The target was a thioesterase from Clostridia.

Target sequence: MENVKVGLKAKIETVAEPKDSAVNYGSGGVDVYSTPAMVGLMESAAKKAVDTFLPDGYTTVGIKLDIKHLAATPIGMKVKAEAELIEVDGRKLTFKVEAYDEAEKIGEGLHERFVIDSEKFLSKLNNKTIK

Starting minibinder: GELTIVESPDGTTVTGSVEYDEDDLMPDFPAETSISIEFSPEAFPPEVRRRQLKAAKAFARRRPLNQ

The two are predicted to dock like this:
């Protein structure tokens, strides 16, 4: 964990594709980039910011999201998510996250991730959840 | 894991949370995980907002945020 320090950051860019459209959650209407897709991209940016600094066999899982979706984005437009590690509290990591389309900021908020041993975590999930 | 999902009365915010038992996943893992998504009402016409709220609820139900 000594290599996981405040200030680590990452960006991920993609194009808003039809599979990520909010129209998939309802009938008809305007074809816009869905909130789940935006949040997923923001989570991916946060995970990317720390992944290479974790010991082998370790990763993070998301434990908290507090996000505002500020603007609608047409399908076909480029979208970017950015994450910066702003607090380290043991295995709990807090990120500032932002998202942008080609015109403006479309999302912002805080995201917390928790550092886990991948094999140990999956083993405990398999013992507690359905098969 | 008890899942709770709440939509604000004005339809601008969805929150979801999952509670975990004490004999849990690992030391210091939080007893509760959560998601809160707020929509700017000016940016989302009512029909678009309805779909985004439905999508946000579905996301909260199935997300790895719950683990």
């Amino acid at each position: 964990m000594e290599n996981v320090k405040v200030g680590l950051k990452a960006k991920i860019e993609t194009v808003a594709e039809p599979k990520d459209s909010a129209v998939n959650y309802g009938s008809g209407g305007v074809d816009v980039y869905s909130t789940p897709a935006m949040v997923g991209l923001m989570e991916s940016a946060a995970k990317k910011a720390v992944d290479t600094f974790l010991p082998d066999g370790y990763t993070t899982v998301g434990i908290k999201l507090d996000i505002k979706h500020l603007a609608a984005t047409p399908i076909g437009m480029k979208v970017k998510a950015e994450a910066e590690l702003i607090e380290v509290d043991g295995r709990k990591l807090t990120f500032k996250v932002e998202a942008y389309d080609e015109a403006e900021k479309i999302g912002e908020g805080l995201h917390e991730r928790f550092v886990i041993d991948s094999e140990k975590f999956l083993s405990k999930l398999n013992n507690k959840t359905i098969k | 894991g008890e899942l709770t999902i709440v939509e604000s009365p004005d339809g601008t915010t969805v929150t979801g949370s999952v509670e975990y038992d004490e004999d849990d996943l690992m030391p210091d893992f939080p007893a509760e995980t959560s998601i809160s998504i707020e929509f700017s009402p000016e940016a989302f016409p009512p029909e678009v907002r309805r779909r985004q709220l439905k999508a946000a609820k579905a996301f909260a139900r199935r997300r790895p945020l719950n683990q």

All structures and effects were computed, by comparing predicted interfaces, rather than measured.

When the binder took on Leu65 to Ala, its predicted engagement with the target was preserved. This helical leucine had only grazed target Gly62, Ile63 and Lys64, and alanine made no lasting contact, so there was apparently little to lose. The starting design remained the template.

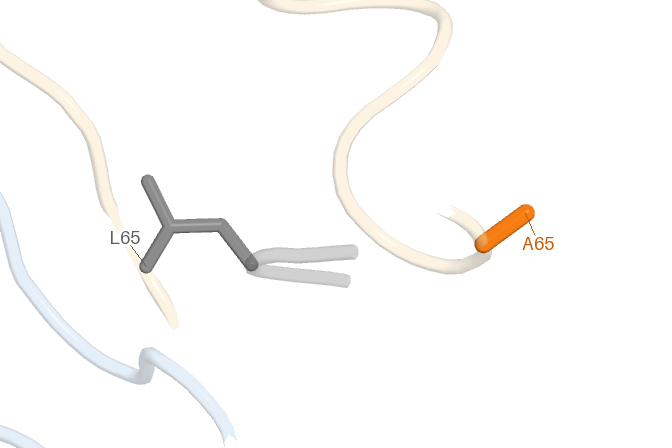
Leu65 to Ala, with the old side chain gray and the new one orange; target residues, blue in other views, are too distant to appear. Throughout, dashed lines are the polar contacts of just the one model drawn; the description keeps to bonds found in a majority of the models.

Next, Phe29 to Val and Ala55 to Tyr were examined together. Predicted binding was diminished, and neither was kept. In a binder loop, Phe29 had nestled among target Val61, Ile63, Phe114 and Phe121, whereas valine reached only Phe114. On the helix, tyrosine kept target Pro36 but traded Tyr25 for Ala22, while binder Arg51 lost contacts. Underfilling the hydrophobic patch was a plausible cause, though the mutations were not separated.

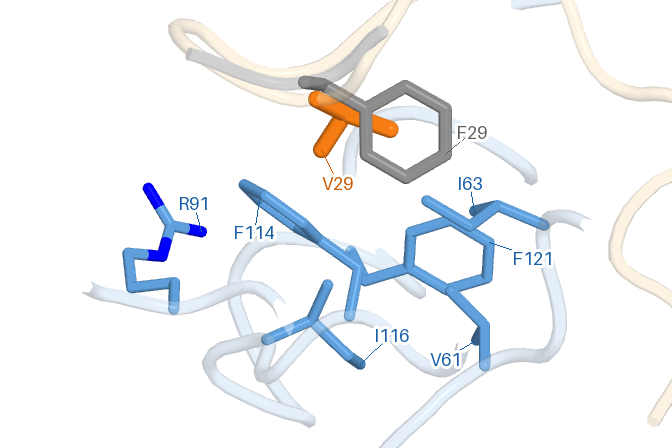
Phe29 to Val, with target Val61, Ile63, Phe114 and Phe121.

In the Met26 to Gln mutant, the binder's modelled hold was unchanged, as was the template. Glutamine retained this loop position's packing against target Ile116 and added hydrogen bonds to Arg91 and the Asp117 backbone. Such bonds may only have repaid the cost of displacing water.

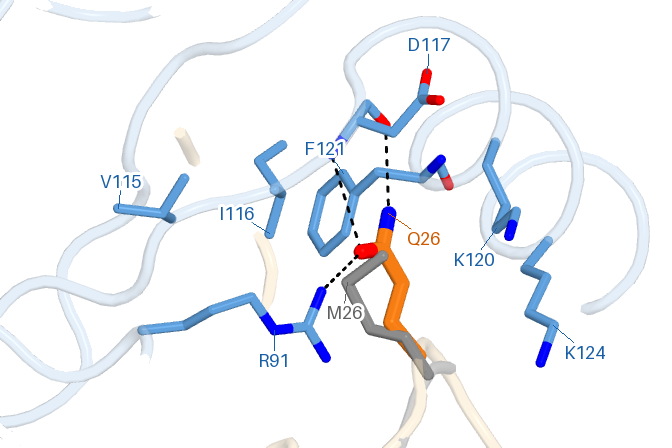
Met26 to Gln, with target Arg91, Ile116 and Asp117.

With Arg51 to Glu, engagement was expected to be preserved, and the template stood. The helical arginine had touched target Ala22 and Gly29 and hydrogen-bonded to the backbone of Ser27 and Gly28. Glutamate kept only a bond to Gly28, suggesting that this target loop contributed little.

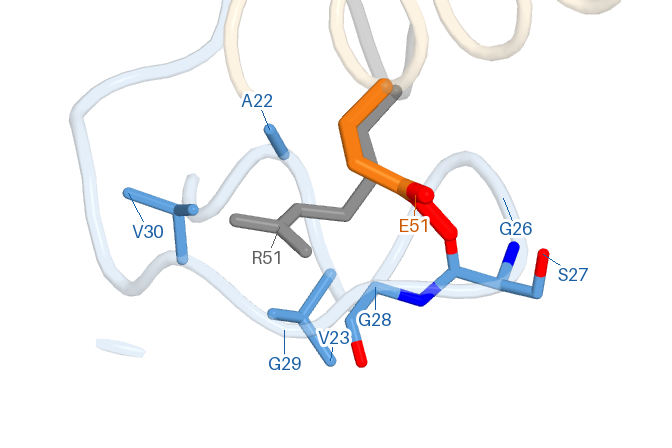
Arg51 to Glu, with target Ala22, Ser27, Gly28 and Gly29.

Arg62 to Tyr was then examined, and computed binding was unaffected. From the binder helix, arginine had merely brushed target Tyr25, and the new ring found no steady partner. The mutation was set aside.

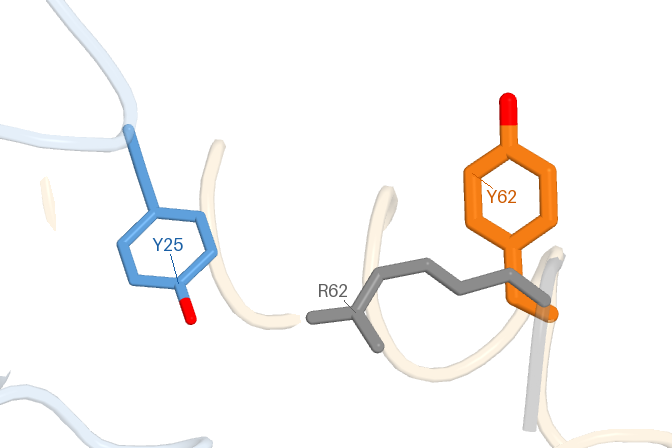
Arg62 to Tyr, with target Tyr25.

In the Asp23 to Gln mutant, the predicted hold was about the same. Neither residue made a persistent contact from this loop, so the charge seemed dispensable. The template kept aspartate.

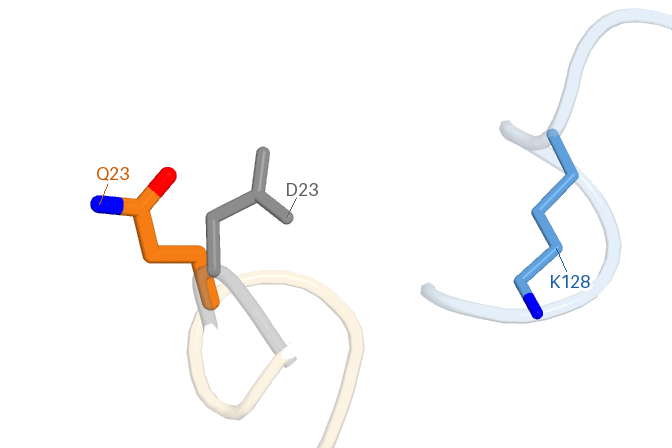
Asp23 to Gln, with target Lys128.

When the binder took on Asp24 to Glu and Arg63 to Phe, its predicted engagement was enhanced, and this mutant became the template. In the loop, glutamate maintained the salt bridge to target Lys128 and also packed against it, while binder Asp23 gained a backbone hydrogen bond to target Lys124. On the helix, arginine had scarcely reached target Glu43, whereas phenylalanine lay across the target strand from Gly62 to Leu65. Covering that surface with a nonpolar ring probably helped, but neither mutation was tested alone.

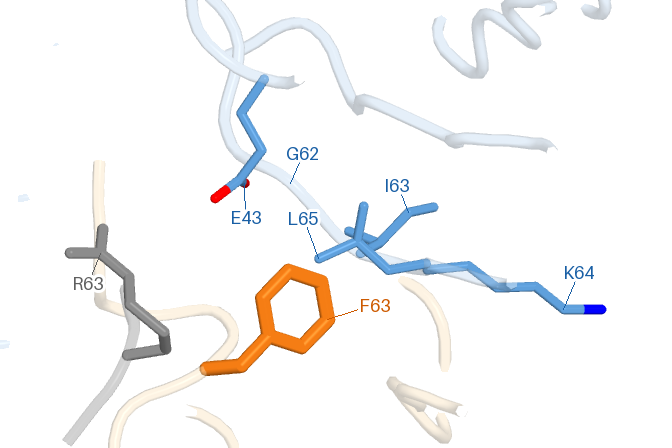
Arg63 to Phe, with target Glu43 and Gly62 through Leu65.

Glu2 to Arg, in the binder's first strand, was examined next. Modelled binding was enhanced, and the mutation was carried forward. Neither residue steadily touched the target, and binder Glu24 lost its packing against target Lys128, so the contacts did not explain the gain.

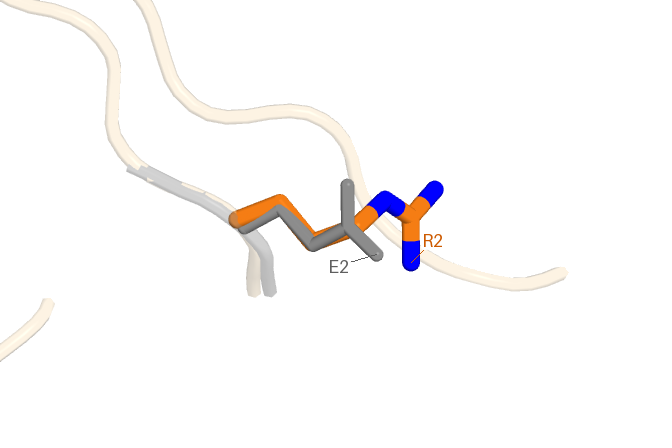
Glu2 to Arg, with no target residue near enough to draw.

In the Pro64 to Leu mutant, the predicted hold was stronger, giving a new template. Proline had skimmed target Gly62, and leucine had no stable partner. Nearby, however, binder Phe59 gained target Leu65 and binder Phe63 gained target Glu43, while binder Met26 replaced Leu25 against target Phe121. Because proline lacks the amide hydrogen that helices use, its removal may have let the helix settle better.

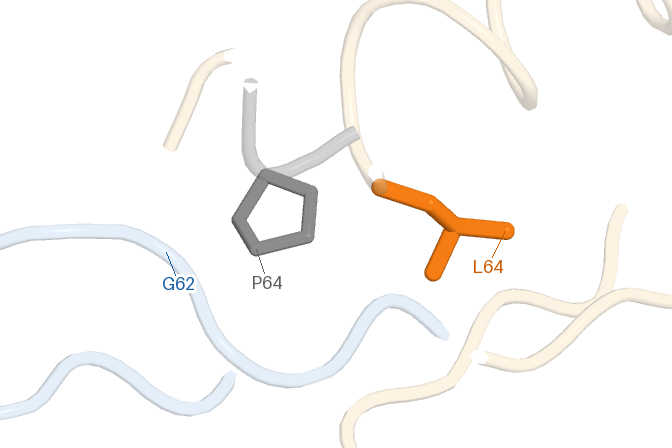
Pro64 to Leu, with target Gly62.

With Phe39 to Val, computed engagement was enhanced, and the mutation joined the template. On the binder's third strand, phenylalanine had contacted target Thr35 and His69; valine touched only Thr35. Binder Ser36, Gln52 and Phe59 gained packing against target Asp66, Thr35 and Gly40, respectively, although binder Ile37 lost Thr35. A smaller, strand-favoring side chain perhaps allowed a closer fit around it.

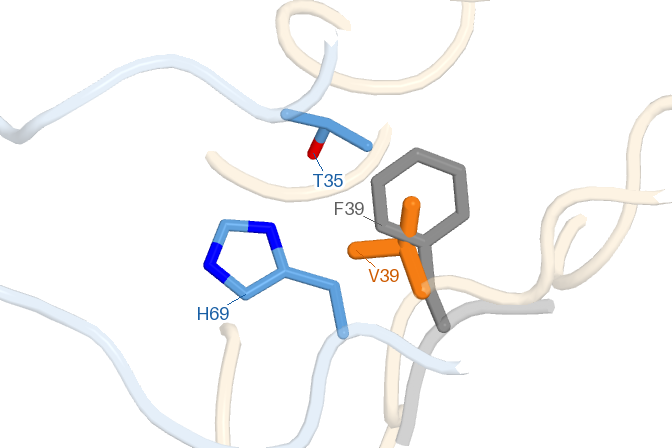
Phe39 to Val, with target Thr35 and His69.

Ile35 to Trp and Val39 to Leu were examined together on that strand. Predicted binding was greatly diminished, and both were dropped. Tryptophan still met target Leu65, but leucine contacted target His69 instead of Thr35, and the binder strand lost packing against target Asp66 and Lys68. Extra bulk may have disturbed the fit between the strands, though either mutation could have been responsible.

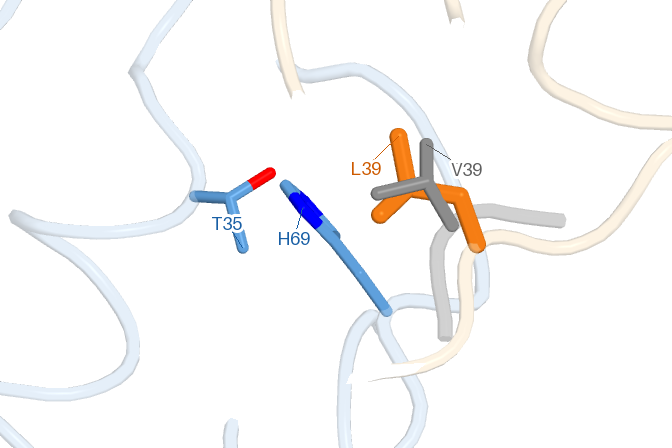
Val39 to Leu, with target Thr35 and His69.

In the Glu24 to Tyr mutant, the modelled hold was unchanged, and the template stood. Glutamate by now only grazed target Lys124, whereas tyrosine packed against it and formed a hydrogen bond. Neighboring binder Met26 exchanged target Phe121 for Phe114, so the loop seemed to rearrange without net benefit.

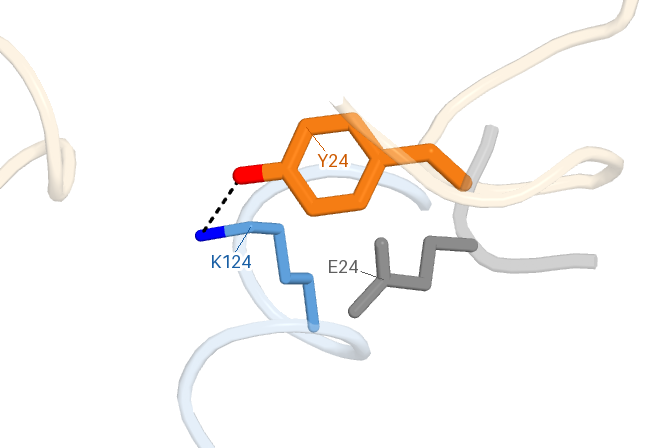
Glu24 to Tyr, with target Lys124.

When the binder took on Thr33 to Ile, its expected engagement was preserved. Both beta-branched residues rested against target Ile63 from the third strand, suggesting that shape mattered more than polarity here. Threonine was retained.

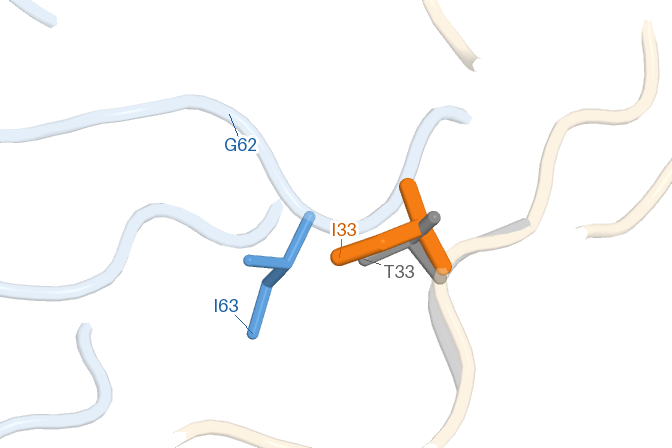
Thr33 to Ile, with target Gly62 and Ile63.

Ser36 to Arg and Arg51 to Gln were examined as a pair. Predicted binding was unaffected, and neither was adopted. Arg36 kept serine's backbone hydrogen bonds to target Leu65 and Ile67 and added a salt bridge to Asp66. Binder Gln51 exchanged a bond to the target Ser27 backbone for packing against Tyr25. Backbone pairing probably counted for more than the added charge pair.

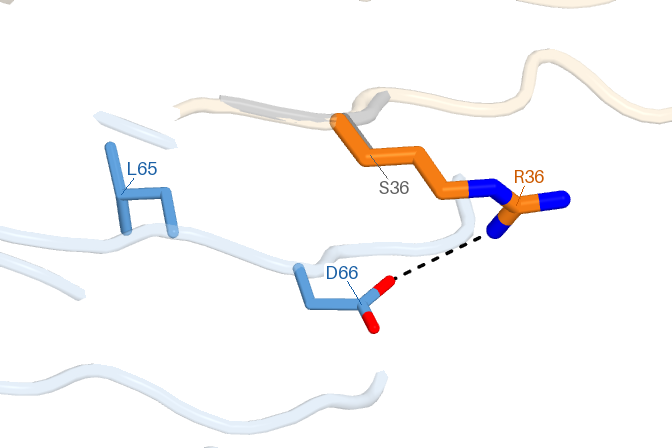
Ser36 to Arg, with target Leu65 and Asp66.

In the Val18 to Tyr mutant, the computed hold was stronger, and it became the template. Valine on the second strand had made no steady contact, but tyrosine leaned on target Lys128 and hydrogen-bonded to the Thr129 backbone. Binder Gly1 also paired with the backbone of target Thr129 and Lys131, and binder Leu3 met target Ile130. The longer, hydroxyl-tipped side chain appeared to recruit the target's C-terminal tail.

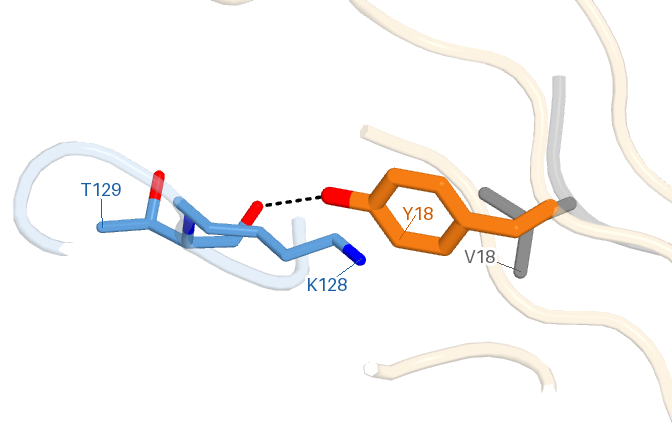
Val18 to Tyr, with target Lys128 and Thr129.

With Met26 to Asp, predicted engagement was preserved, and the template kept methionine. Packing against target Lys120, Phe121 and Lys124 gave way to salt bridges with Arg91 and Lys120, while binder Asp23 and Pro27 lost backbone hydrogen bonds. An acid suited these basic neighbors, but gains and losses apparently cancelled.

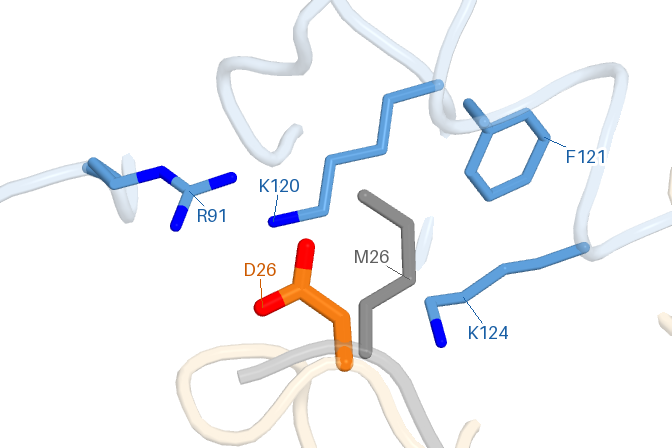
Met26 to Asp, with target Arg91, Lys120, Phe121 and Lys124.

Ser40 to Thr, just beyond the third strand, left modelled binding unaffected and was not kept. Backbone pairing with target His69 persisted, while a further hydrogen bond to that backbone replaced packing against target Leu70, seemingly an even exchange.

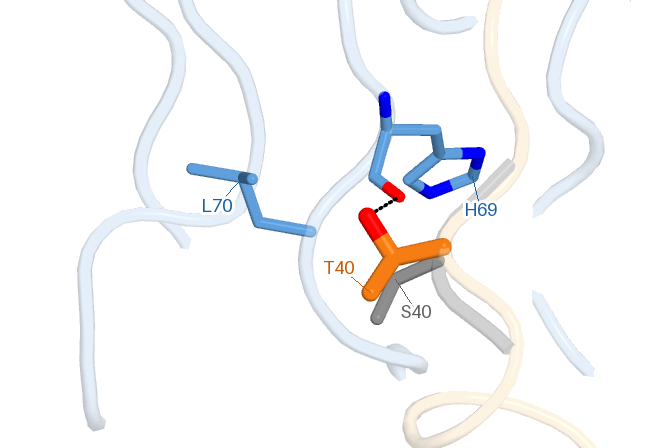
Ser40 to Thr, with target His69 and Leu70.

In the mutant combining Arg51 to Ala and Asn66 to Phe, the predicted hold was unchanged, and the template stood. Arg51 no longer had a steady partner, whereas alanine sat against target Tyr25, Gly26 and Ser27. Near the binder's end, phenylalanine kept asparagine's contacts with target Phe121 and Leu125 and added Val61, but lost the hydrogen bond to Lys128, perhaps offsetting the new packing.

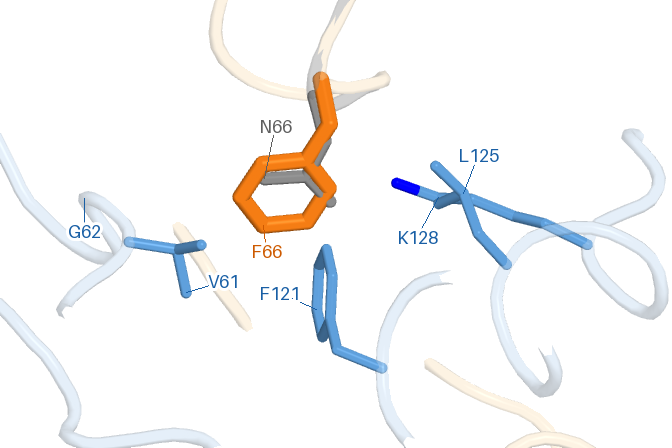
Asn66 to Phe, with target Val61, Phe121, Leu125 and Lys128.

The best design of the series carried Glu2 to Arg, Val18 to Tyr, Asp24 to Glu, Phe39 to Val, Arg63 to Phe and Pro64 to Leu. It ranked far above the start, with a confidently predicted interface.

Final sequence: GRLTIVESPDGTTVTGSYEYDEDELMPDFPAETSISIEVSPEAFPPEVRRRQLKAAKAFARRFLLNQ

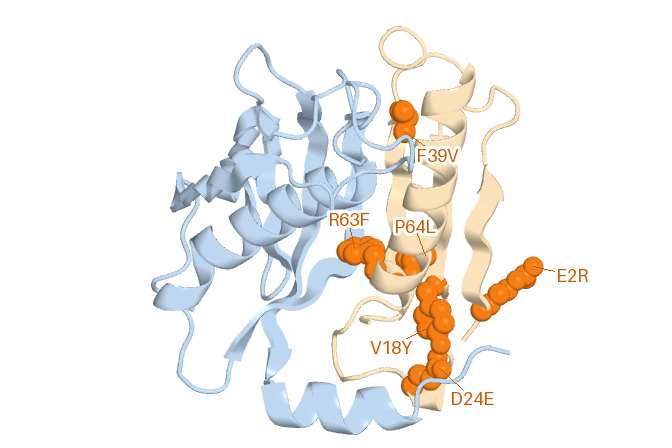
The final complex, with the target pale blue, the binder pale orange and side chains differing from the start as orange spheres.

The predictions favored a binder that paired its backbone, at positions 34, 36, 38 and 40, with the target strand from Ile63 to His69. Aromatic side chains flanked this pairing: binder Phe29 in the hydrophobic patch around target Phe114, binder Phe44 beside target His69, binder Phe59 against target Pro36 and Val39, and binder Phe63 across the target strand. The predictions also favored a compact valine at binder position 39, leucine over proline at 64, tyrosine at 18 to reach the target's tail and, for unclear reasons, arginine at 2.

Binder positions 26 and 51 tolerated varied chemistry, and mutants with added salt bridges at 26 or 36 brought no predicted gain. The combinations to avoid were a smaller residue at 29 with a larger one at 55 and, above all, added bulk at both 35 and 39.